# Reading a nanobody interface with a Moorella IrrE-like protein

An arginine on a target loop meets a tyrosine, an aspartate and another arginine of the starting nanobody. The target is an IrrE N-terminal-like domain-containing protein from Moorella, and the site combines charged loops with hydrophobic helix surfaces. All structures and binding outcomes here are computed predictions, not laboratory measurements.

Target sequence: MQEYIIKAVNDLVKKYNTRDPLKLAECLGIKIFHYPFRKIKGMVLEFMGRKLIGINSSLPKAEQIIIVGHEIGHDQLSPAGLGYFFMVENTCIITGSEEYRANAFTAELLLAEERPRYGQTIEEFAAELGVPPELVKIKFIK

Starting nanobody: QVQLVESGGGLVQAGGSLRLSCAASGSSFSTSTTGWYRQAPGKQRELVAAISMIGYIRYADSVKGRFTLSRDNAKNTVYLQMNSLKPEDTAVYYCNVRSSDDYWGQGTQVTVSS

Computed backbone of the complex, before any changes:
Amino acid sequence: MQEYIIKAVNDLVKKYNTRDPLKLAECLGIKIFHYPFRKIKGMVLEFMGRKLIGINSSLPKAEQIIIVGHEIGHDQLSPAGLGYFFMVENTCIITGSEEYRANAFTAELLLAEERPRYGQTIEEFAAELGVPPELVKIKFIK
Amino acid sequence: QVQLVESGGGLVQAGGSLRLSCAASGSSFSTSTTGWYRQAPGKQRELVAAISMIGYIRYADSVKGRFTLSRDNAKNTVYLQMNSLKPEDTAVYYCNVRSSDDYWGQGTQVTVSS
């Protein structure tokens, strides 16, 4: 994981004293709305200088928290400013640099104090935490 | 250094209820997987219930529907509400926090009489 992503997460945690994505969004002035989207998991956008995160209310609550972290990652790591960002259902494939950076931000934010047990597989550890295996891979394999 | 203080154990008749509490000092539960394990005499320690940092909760099959795990991040405390208790639930119950190290409480005895 690239060092500037780790620094970005650490700076936020030091400034606001929280790793909770919902509290971080509040501290950053990002409004969150929930909606039962059909196809997308979440979105982040900027309108008239206001930042908004939309979260799919049909998803399990633990997954909604992961998506908030992901959308904060897009907001914090996007140097060209925000456009529309969408997380389509089951699109956690790490092939695009922006999606990788948002996933890496999320992994560092949520997993910094977690450790797998000796001999635990990536899938077992991810299932124990309720997170996608891709976040565990980003945090612990590189 | 993390210290864990467990409470709420005791003797109860089958069908009864108990609520266990575990308060942590020196670390936040909101950043770590926390939960309860139990060990009966002559058996291996087993998971009862755990909650991850994102609020994902897992239960052992033997307790699903009877036990409820909850967490109060403001008080840095986890609770295990145990309903419909059975003699087979008799064990020492241990609070666990997984952070950079694995921390365990001293254990609290739960005894369910028939």
């Amino acid at each position: 994981m690239q060092e500037y992503i780790i620094k970005a997460v650490n700076d936020l945690v030091k400034k606001y004293n929280t790793r909770d994505p919902l509290k971080l969004a509040e501290c950053l002035g990002i409004k969150i709305f929930h909606y039962p989207f059909r196809k997308i998991k979440g979105m982040v956008l900027e309108f008239m200088g206001r930042k908004l995160i939309g979260i799919n209310s049909s998803l399990p609550k633990a997954e909604q928290i992961i998506i908030v972290g992901h959308e904060i990652g897009h907001d914090q790591l996007s140097p060209a400013g925000l456009g529309y960002f969408f997380m389509v259902e089951n699109t956690c494939i790490i092939t695009g640099s922006e999606e990788y950076r948002a996933n890496a931000f999320t992994a560092e934010l949520l997993l910094a104090e977690e450790r797998p047990r000796y001999g635990q597989t990536i899938e077992e550890f991810a299932a124990e935490l309720g997170v996608p295996p891709e976040l565990v891979k980003i945090k612990f394999i590189k | 250094q993390v210290q864990l203080v467990e409470s709420g154990g005791g003797l109860v008749q089958a069908g009864g209820s108990l609520r266990l509490s575990c308060a942590a000092s020196g670390s936040s539960f909101s950043t770590s997987t926390t939960g309860w394990y139990r060990q009966a005499p002559g058996k291996q320690r087993e998971l009862v219930a755990a909650i991850s940092m994102i609020g994902y909760i897992r239960y052992a099959d033997s307790v699903k529907g009877r036990f409820t795990l909850s967490r109060d991040n403001a008080k840095n405390t986890v609770y295990l509400q145990m309903n419909s208790l059975k003699p087979e639930d008799t064990a020492v119950y241990y609070c666990n926090v997984r952070s950079s190290d694995d921390y365990w409480g001293q254990g609290t005895q739960v005894t369910v009489s028939s």

Numbering runs sequentially along each chain. Mutations are always in the binder, and each candidate is compared with the template, the best design so far.

## 1. Position 54

Mutating I to G at position 54 gives a large predicted loss. This CDR2 isoleucine packs against target A62, I65, I66 and L110. With glycine, no reliable pose emerges, probably because that hydrophobic patch loses its partner.

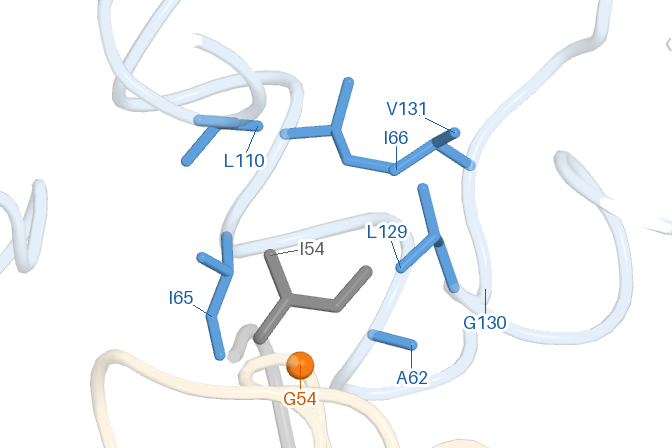
I to G at position 54 near target A62, I65, I66 and L110, with the old side chain gray, the new orange and target residues blue. Throughout, dashed lines are the polar contacts of just the one model drawn; some don't hold up in repeat predictions, and the text doesn't count them.

## 2. Position 56

When Y to G at position 56 is introduced, the modelled complex is much weaker. The CDR2 tyrosine rests on target A62, L129 and G130. Glycine leaves the pose uncertain, suggesting that this surface needs covering.

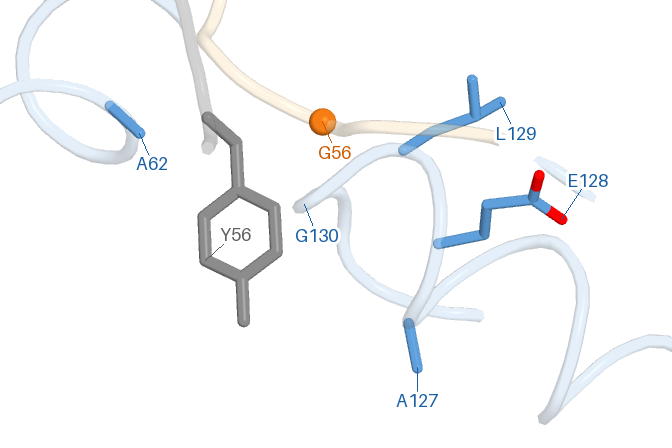
Y to G at position 56, with target A62, L129 and G130.

## 3. Position 31

For T to H at position 31, the computed outcome is negative for binding. The CDR1 threonine hydrogen-bonds to target E113, whereas histidine only packs against E113 and R19. Binder D102 also loses its salt bridge to target R117. The new packing apparently fails to compensate.

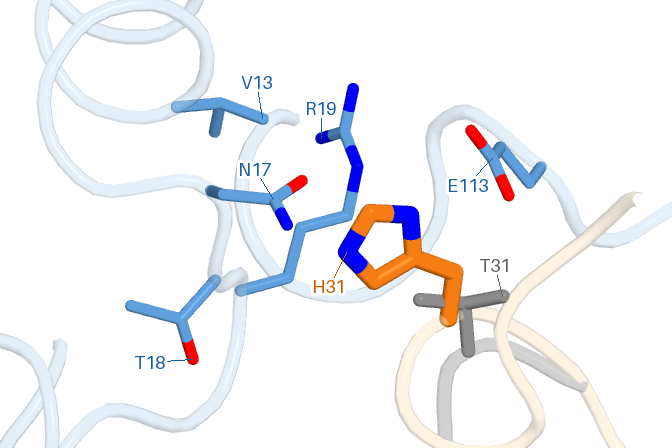
T to H at position 31, with target R19 and E113.

## 4. Positions 31 and 58

Together, T to R at position 31 and R to T at position 58 make a better predicted binder. R31 trades threonine's hydrogen bond to target E113 for a salt bridge and hydrogen-bonds to N17, despite the like charge of nearby R19. In CDR2, T58 gives up a salt bridge and only grazes target E128. Binder D102 again loses its bridge to R117. Neither mutation can be credited alone, and the pair becomes the template.

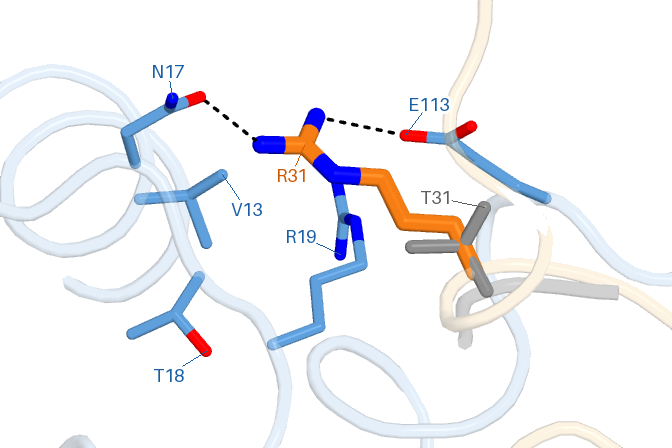
T to R at position 31, with target N17, R19 and E113.

## 5. Positions 98 and 100

The model suggests that R to D at position 98 with S to T at position 100 leaves affinity far lower. In CDR3, R98 packs on target R115 and R117 and salt-bridges E128, while S100 just brushes R115. The candidate has no dependable pose. Reversing the charge facing E128 is a plausible cause, though it is not tested alone.

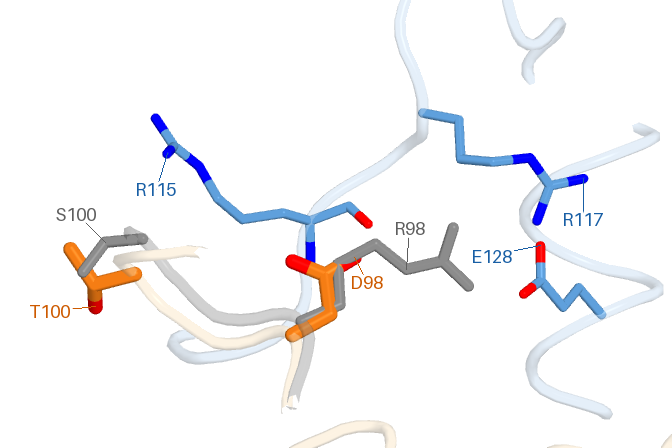
R to D at position 98 and S to T at position 100, laid onto the earlier pose beside target R115, R117 and E128.

## 6. Positions 31 and 52

R to K at position 31 with S to E at position 52 is expected to lower affinity sharply. R31 engages target N17 and E113, and S52 in CDR2 hydrogen-bonds to the backbone of L129. The model cannot place this candidate with confidence. Lysine keeps the charge but has fewer hydrogen-bond donors, and glutamate may be too large and acidic for serine's place.

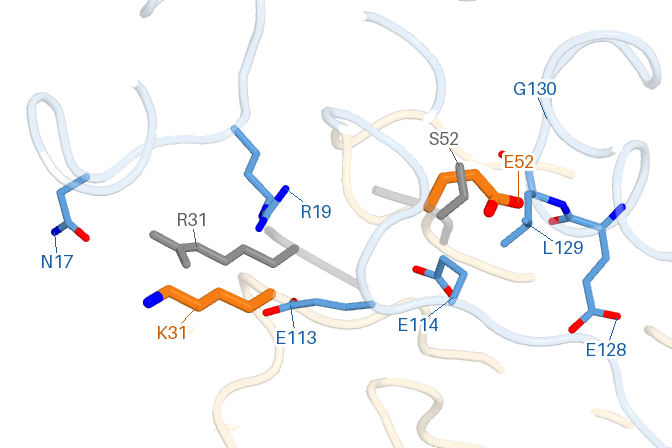
R to K at position 31 and S to E at position 52, with target N17, E113 and L129.

## 7. Positions 58 and 101

Combining T to D at position 58 with D to M at position 101 gives a large predicted loss. T58 only skims target E128, and D101 in CDR3 has no stable partner. These sparse contacts do not explain why no trustworthy pose remains, although D58 might repel E128.

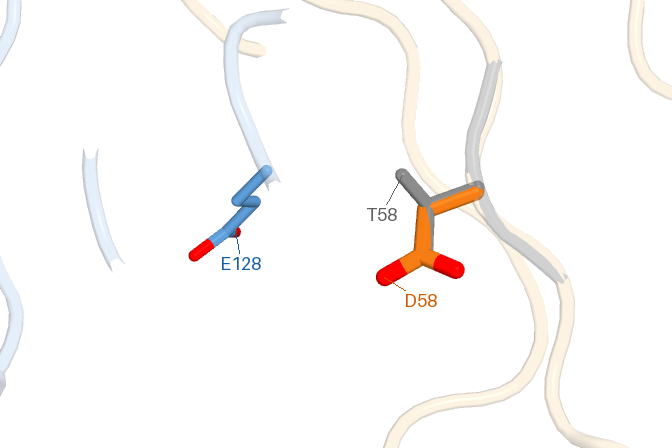
T to D at position 58, laid onto the earlier pose beside target E128.

## 8. Position 56

With Y to H at position 56, the modelled complex is tighter. Histidine retains tyrosine's packing on target L129 and G130, adds E128, and hydrogen-bonds to the backbone of A127. Binder I54 also gains contact with G130. A smaller polar ring seems to cover this surface while reaching its backbone. H56 joins the template.

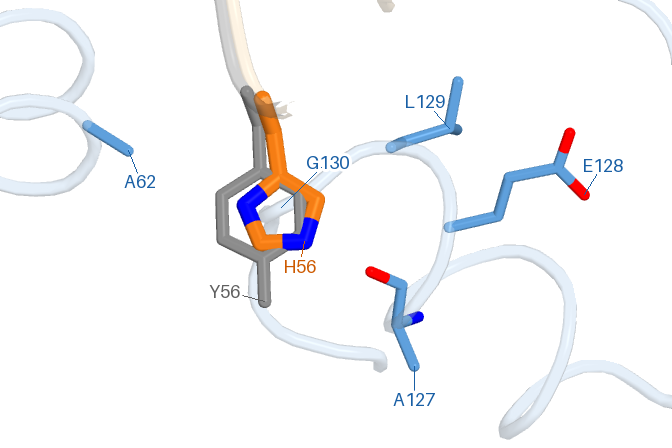
Y to H at position 56, with target A127, E128, L129 and G130.

## 9. Positions 30 and 101

For S to Q at position 30 with D to R at position 101, the computed outcome is essentially flat. Neither serine nor glutamine finds a steady partner, and R101 only grazes target R115. R115 gains a hydrogen bond from the backbone of binder S99 and a salt bridge with D102, but loses R98's packing. The changes may cancel out, and the template stays.

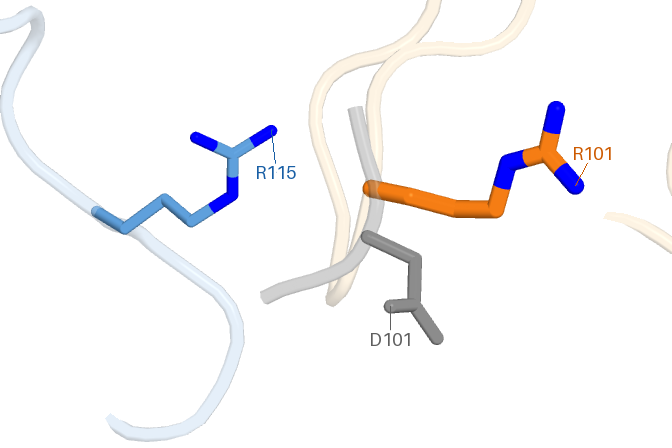
D to R at position 101, with target R115.

## 10. Positions 31 and 100

R to I at position 31 with S to G at position 100 makes a poorer predicted binder. Isoleucine keeps none of arginine's contacts, including those with target N17 and E113. G100 bonds to E113 through its backbone, where serine only brushed R115, but binder M53 loses a backbone hydrogen bond to E114 and R98 leaves R115. The new bonds seem insufficient to cover these losses.

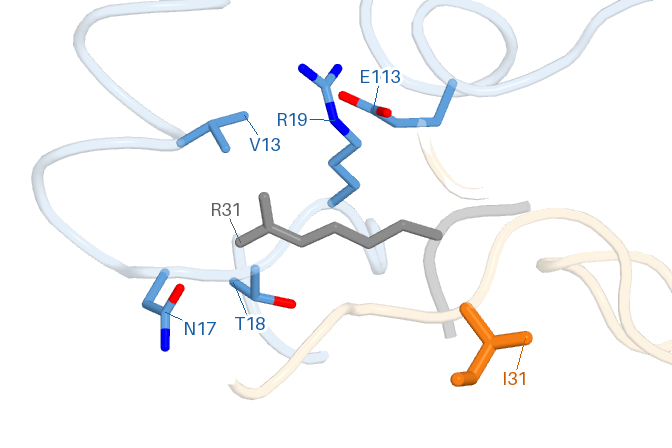
R to I at position 31, with target N17, R19 and E113.

## 11. Positions 30 and 53

The model suggests that S to Q at position 30 with M to L at position 53 raises affinity. Unlike serine, Q30 in CDR1 hydrogen-bonds to target T18 and pairs its backbone with those of R19 and D20. In CDR2, L53 keeps methionine's packing on R19 and L110 and adds D20, but drops the backbone bond to E114. Binder L47 gains contact with R117, and R98 bridges to E128. Q30 has no steady contact in candidate 9, so its fit may depend on L53. Both mutations enter the template.

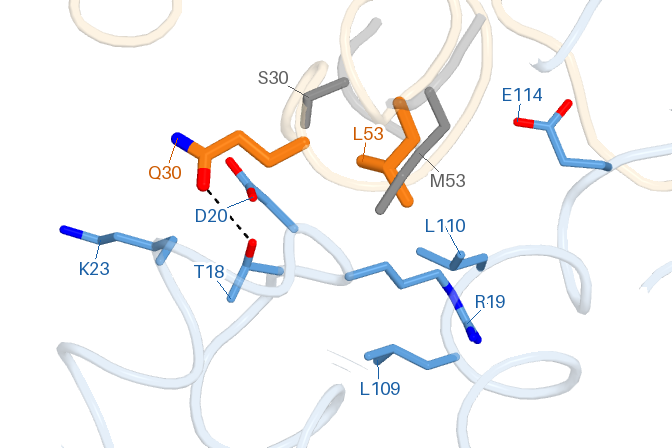
S to Q at position 30 and M to L at position 53, with target T18, R19, D20 and L110.

## 12. Positions 98 and 99

R to Y at position 98 with S to F at position 99 is expected to lower affinity greatly. Y98 packs on target E113, E114 and R115 but lacks arginine's salt bridge to E128. F99 loses serine's backbone bond to R115 and hardly reaches E113. Aromatic bulk seems a poor exchange for polar bonds on this charged loop.

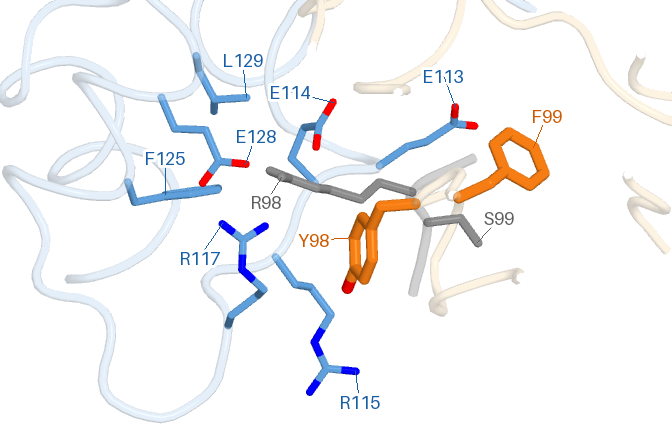
R to Y at position 98 and S to F at position 99, with target E113, E114, R115 and E128.

## 13. Position 31

Reverting R to T at position 31 gives a predicted loss. Threonine only packs on target R19, giving up the N17 hydrogen bond and E113 salt bridge, and new bonds from binder R98 to E114 and R115 do not make up the difference. This single mutation isolates arginine's value, which probably lies in its reach and charge.

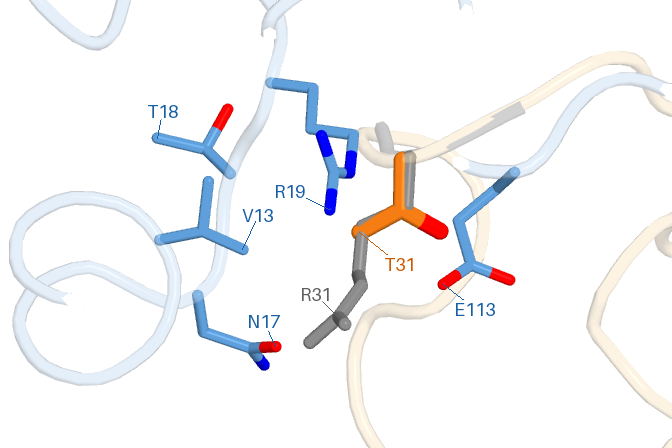
R to T at position 31, with target N17, R19 and E113.

## 14. Positions 54 and 102

When I to R at position 54 and D to S at position 102 are introduced, the modelled complex is much weaker. R54 keeps target L110 and bonds to the backbone of L129 and G130, but abandons A62, I65 and I66. S102 loses aspartate's salt bridge to R115. The pose shifts, and binder Q30 detaches from T18. A charged side chain probably suits the hydrophobic patch poorly.

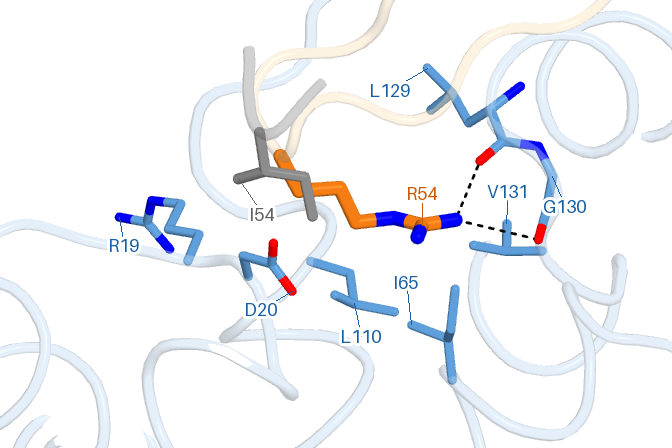
I to R at position 54, with the old binder laid onto the new pose beside target I65, L110, L129 and G130.

## 15. Positions 30 and 53

For Q to L at position 30 with L to H at position 53, the computed outcome is strongly negative. L30 loses all of glutamine's contacts with target T18, R19 and D20. H53 packs on L110 and bonds to its backbone, but releases R19 and D20. Losing hold of that loop is the likely cost.

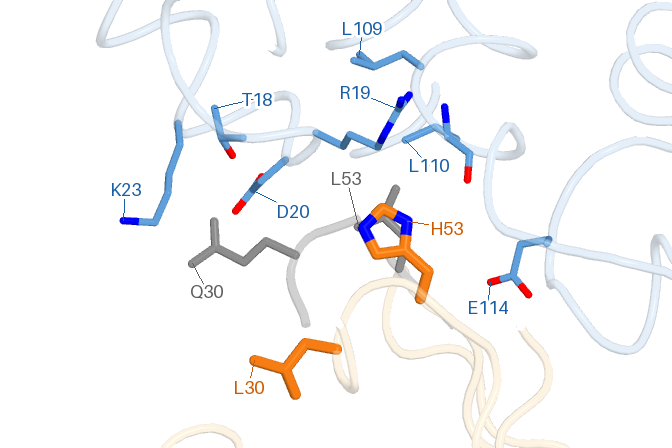
Q to L at position 30 and L to H at position 53, with target T18, R19, D20 and L110.

## 16. Positions 55 and 102

G to Q at position 55 with D to K at position 102 makes a better predicted binder. Q55 packs on target I65, where glycine has no steady contact, while K102 gives up the R115 salt bridge and finds no partner. Elsewhere, binder R31 gains V13 and T58 bonds to the backbone of E128, while a few packing contacts lapse. Wider coverage of the helix may help, but the two effects cannot be separated. Both mutations are kept.

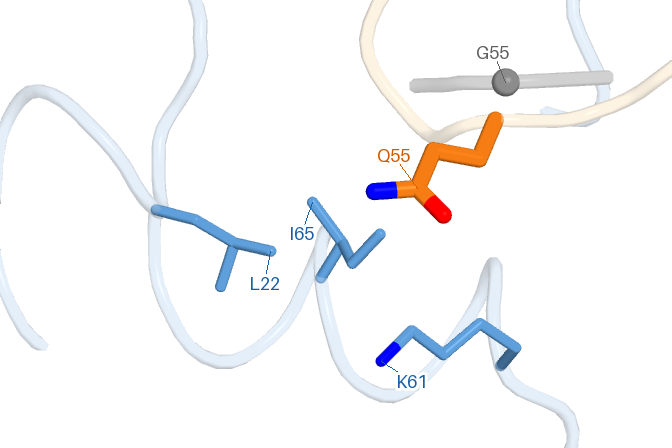
G to Q at position 55, with target L22, K61 and I65.

## What the target wants

Candidate 16 is the best overall, with a confidently modelled interface and far better predicted binding than the start.

Final nanobody: QVQLVESGGGLVQAGGSLRLSCAASGSSFQRSTTGWYRQAPGKQRELVAAISLIQHITYADSVKGRFTLSRDNAKNTVYLQMNSLKPEDTAVYYCNVRSSDKYWGQGTQVTVSS

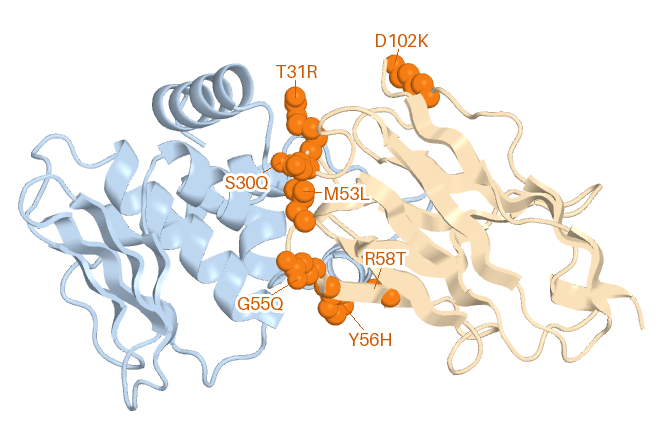
The final complex, with the target pale blue, the binder pale orange and side chains that differ from the start as orange spheres.

In CDR2, the predictions favor hydrophobic I54 against target A62, I65, I66 and L110, flanked by L53 and Q55. They prefer histidine at binder position 56, covering L129 and G130 while bonding to the backbone of A127, and they retain small, polar S52.

In CDR1, they favor arginine at position 31 for target N17 and E113, and glutamine at position 30, alongside L53, for the loop from T18 to D20. T33, never varied, bonds to E114. In CDR3, they favor keeping positive R98 opposite target E128, whereas an acid at position 102 appears dispensable.

The predictions argue against glycine at binder positions 54 or 56, and against histidine or threonine at 31. With less certainty, because these mutations come in pairs, they also disfavor arginine at 54, acids at 52, 58 or 98, aromatics at 98 and 99, and leucine at 30 with histidine at 53.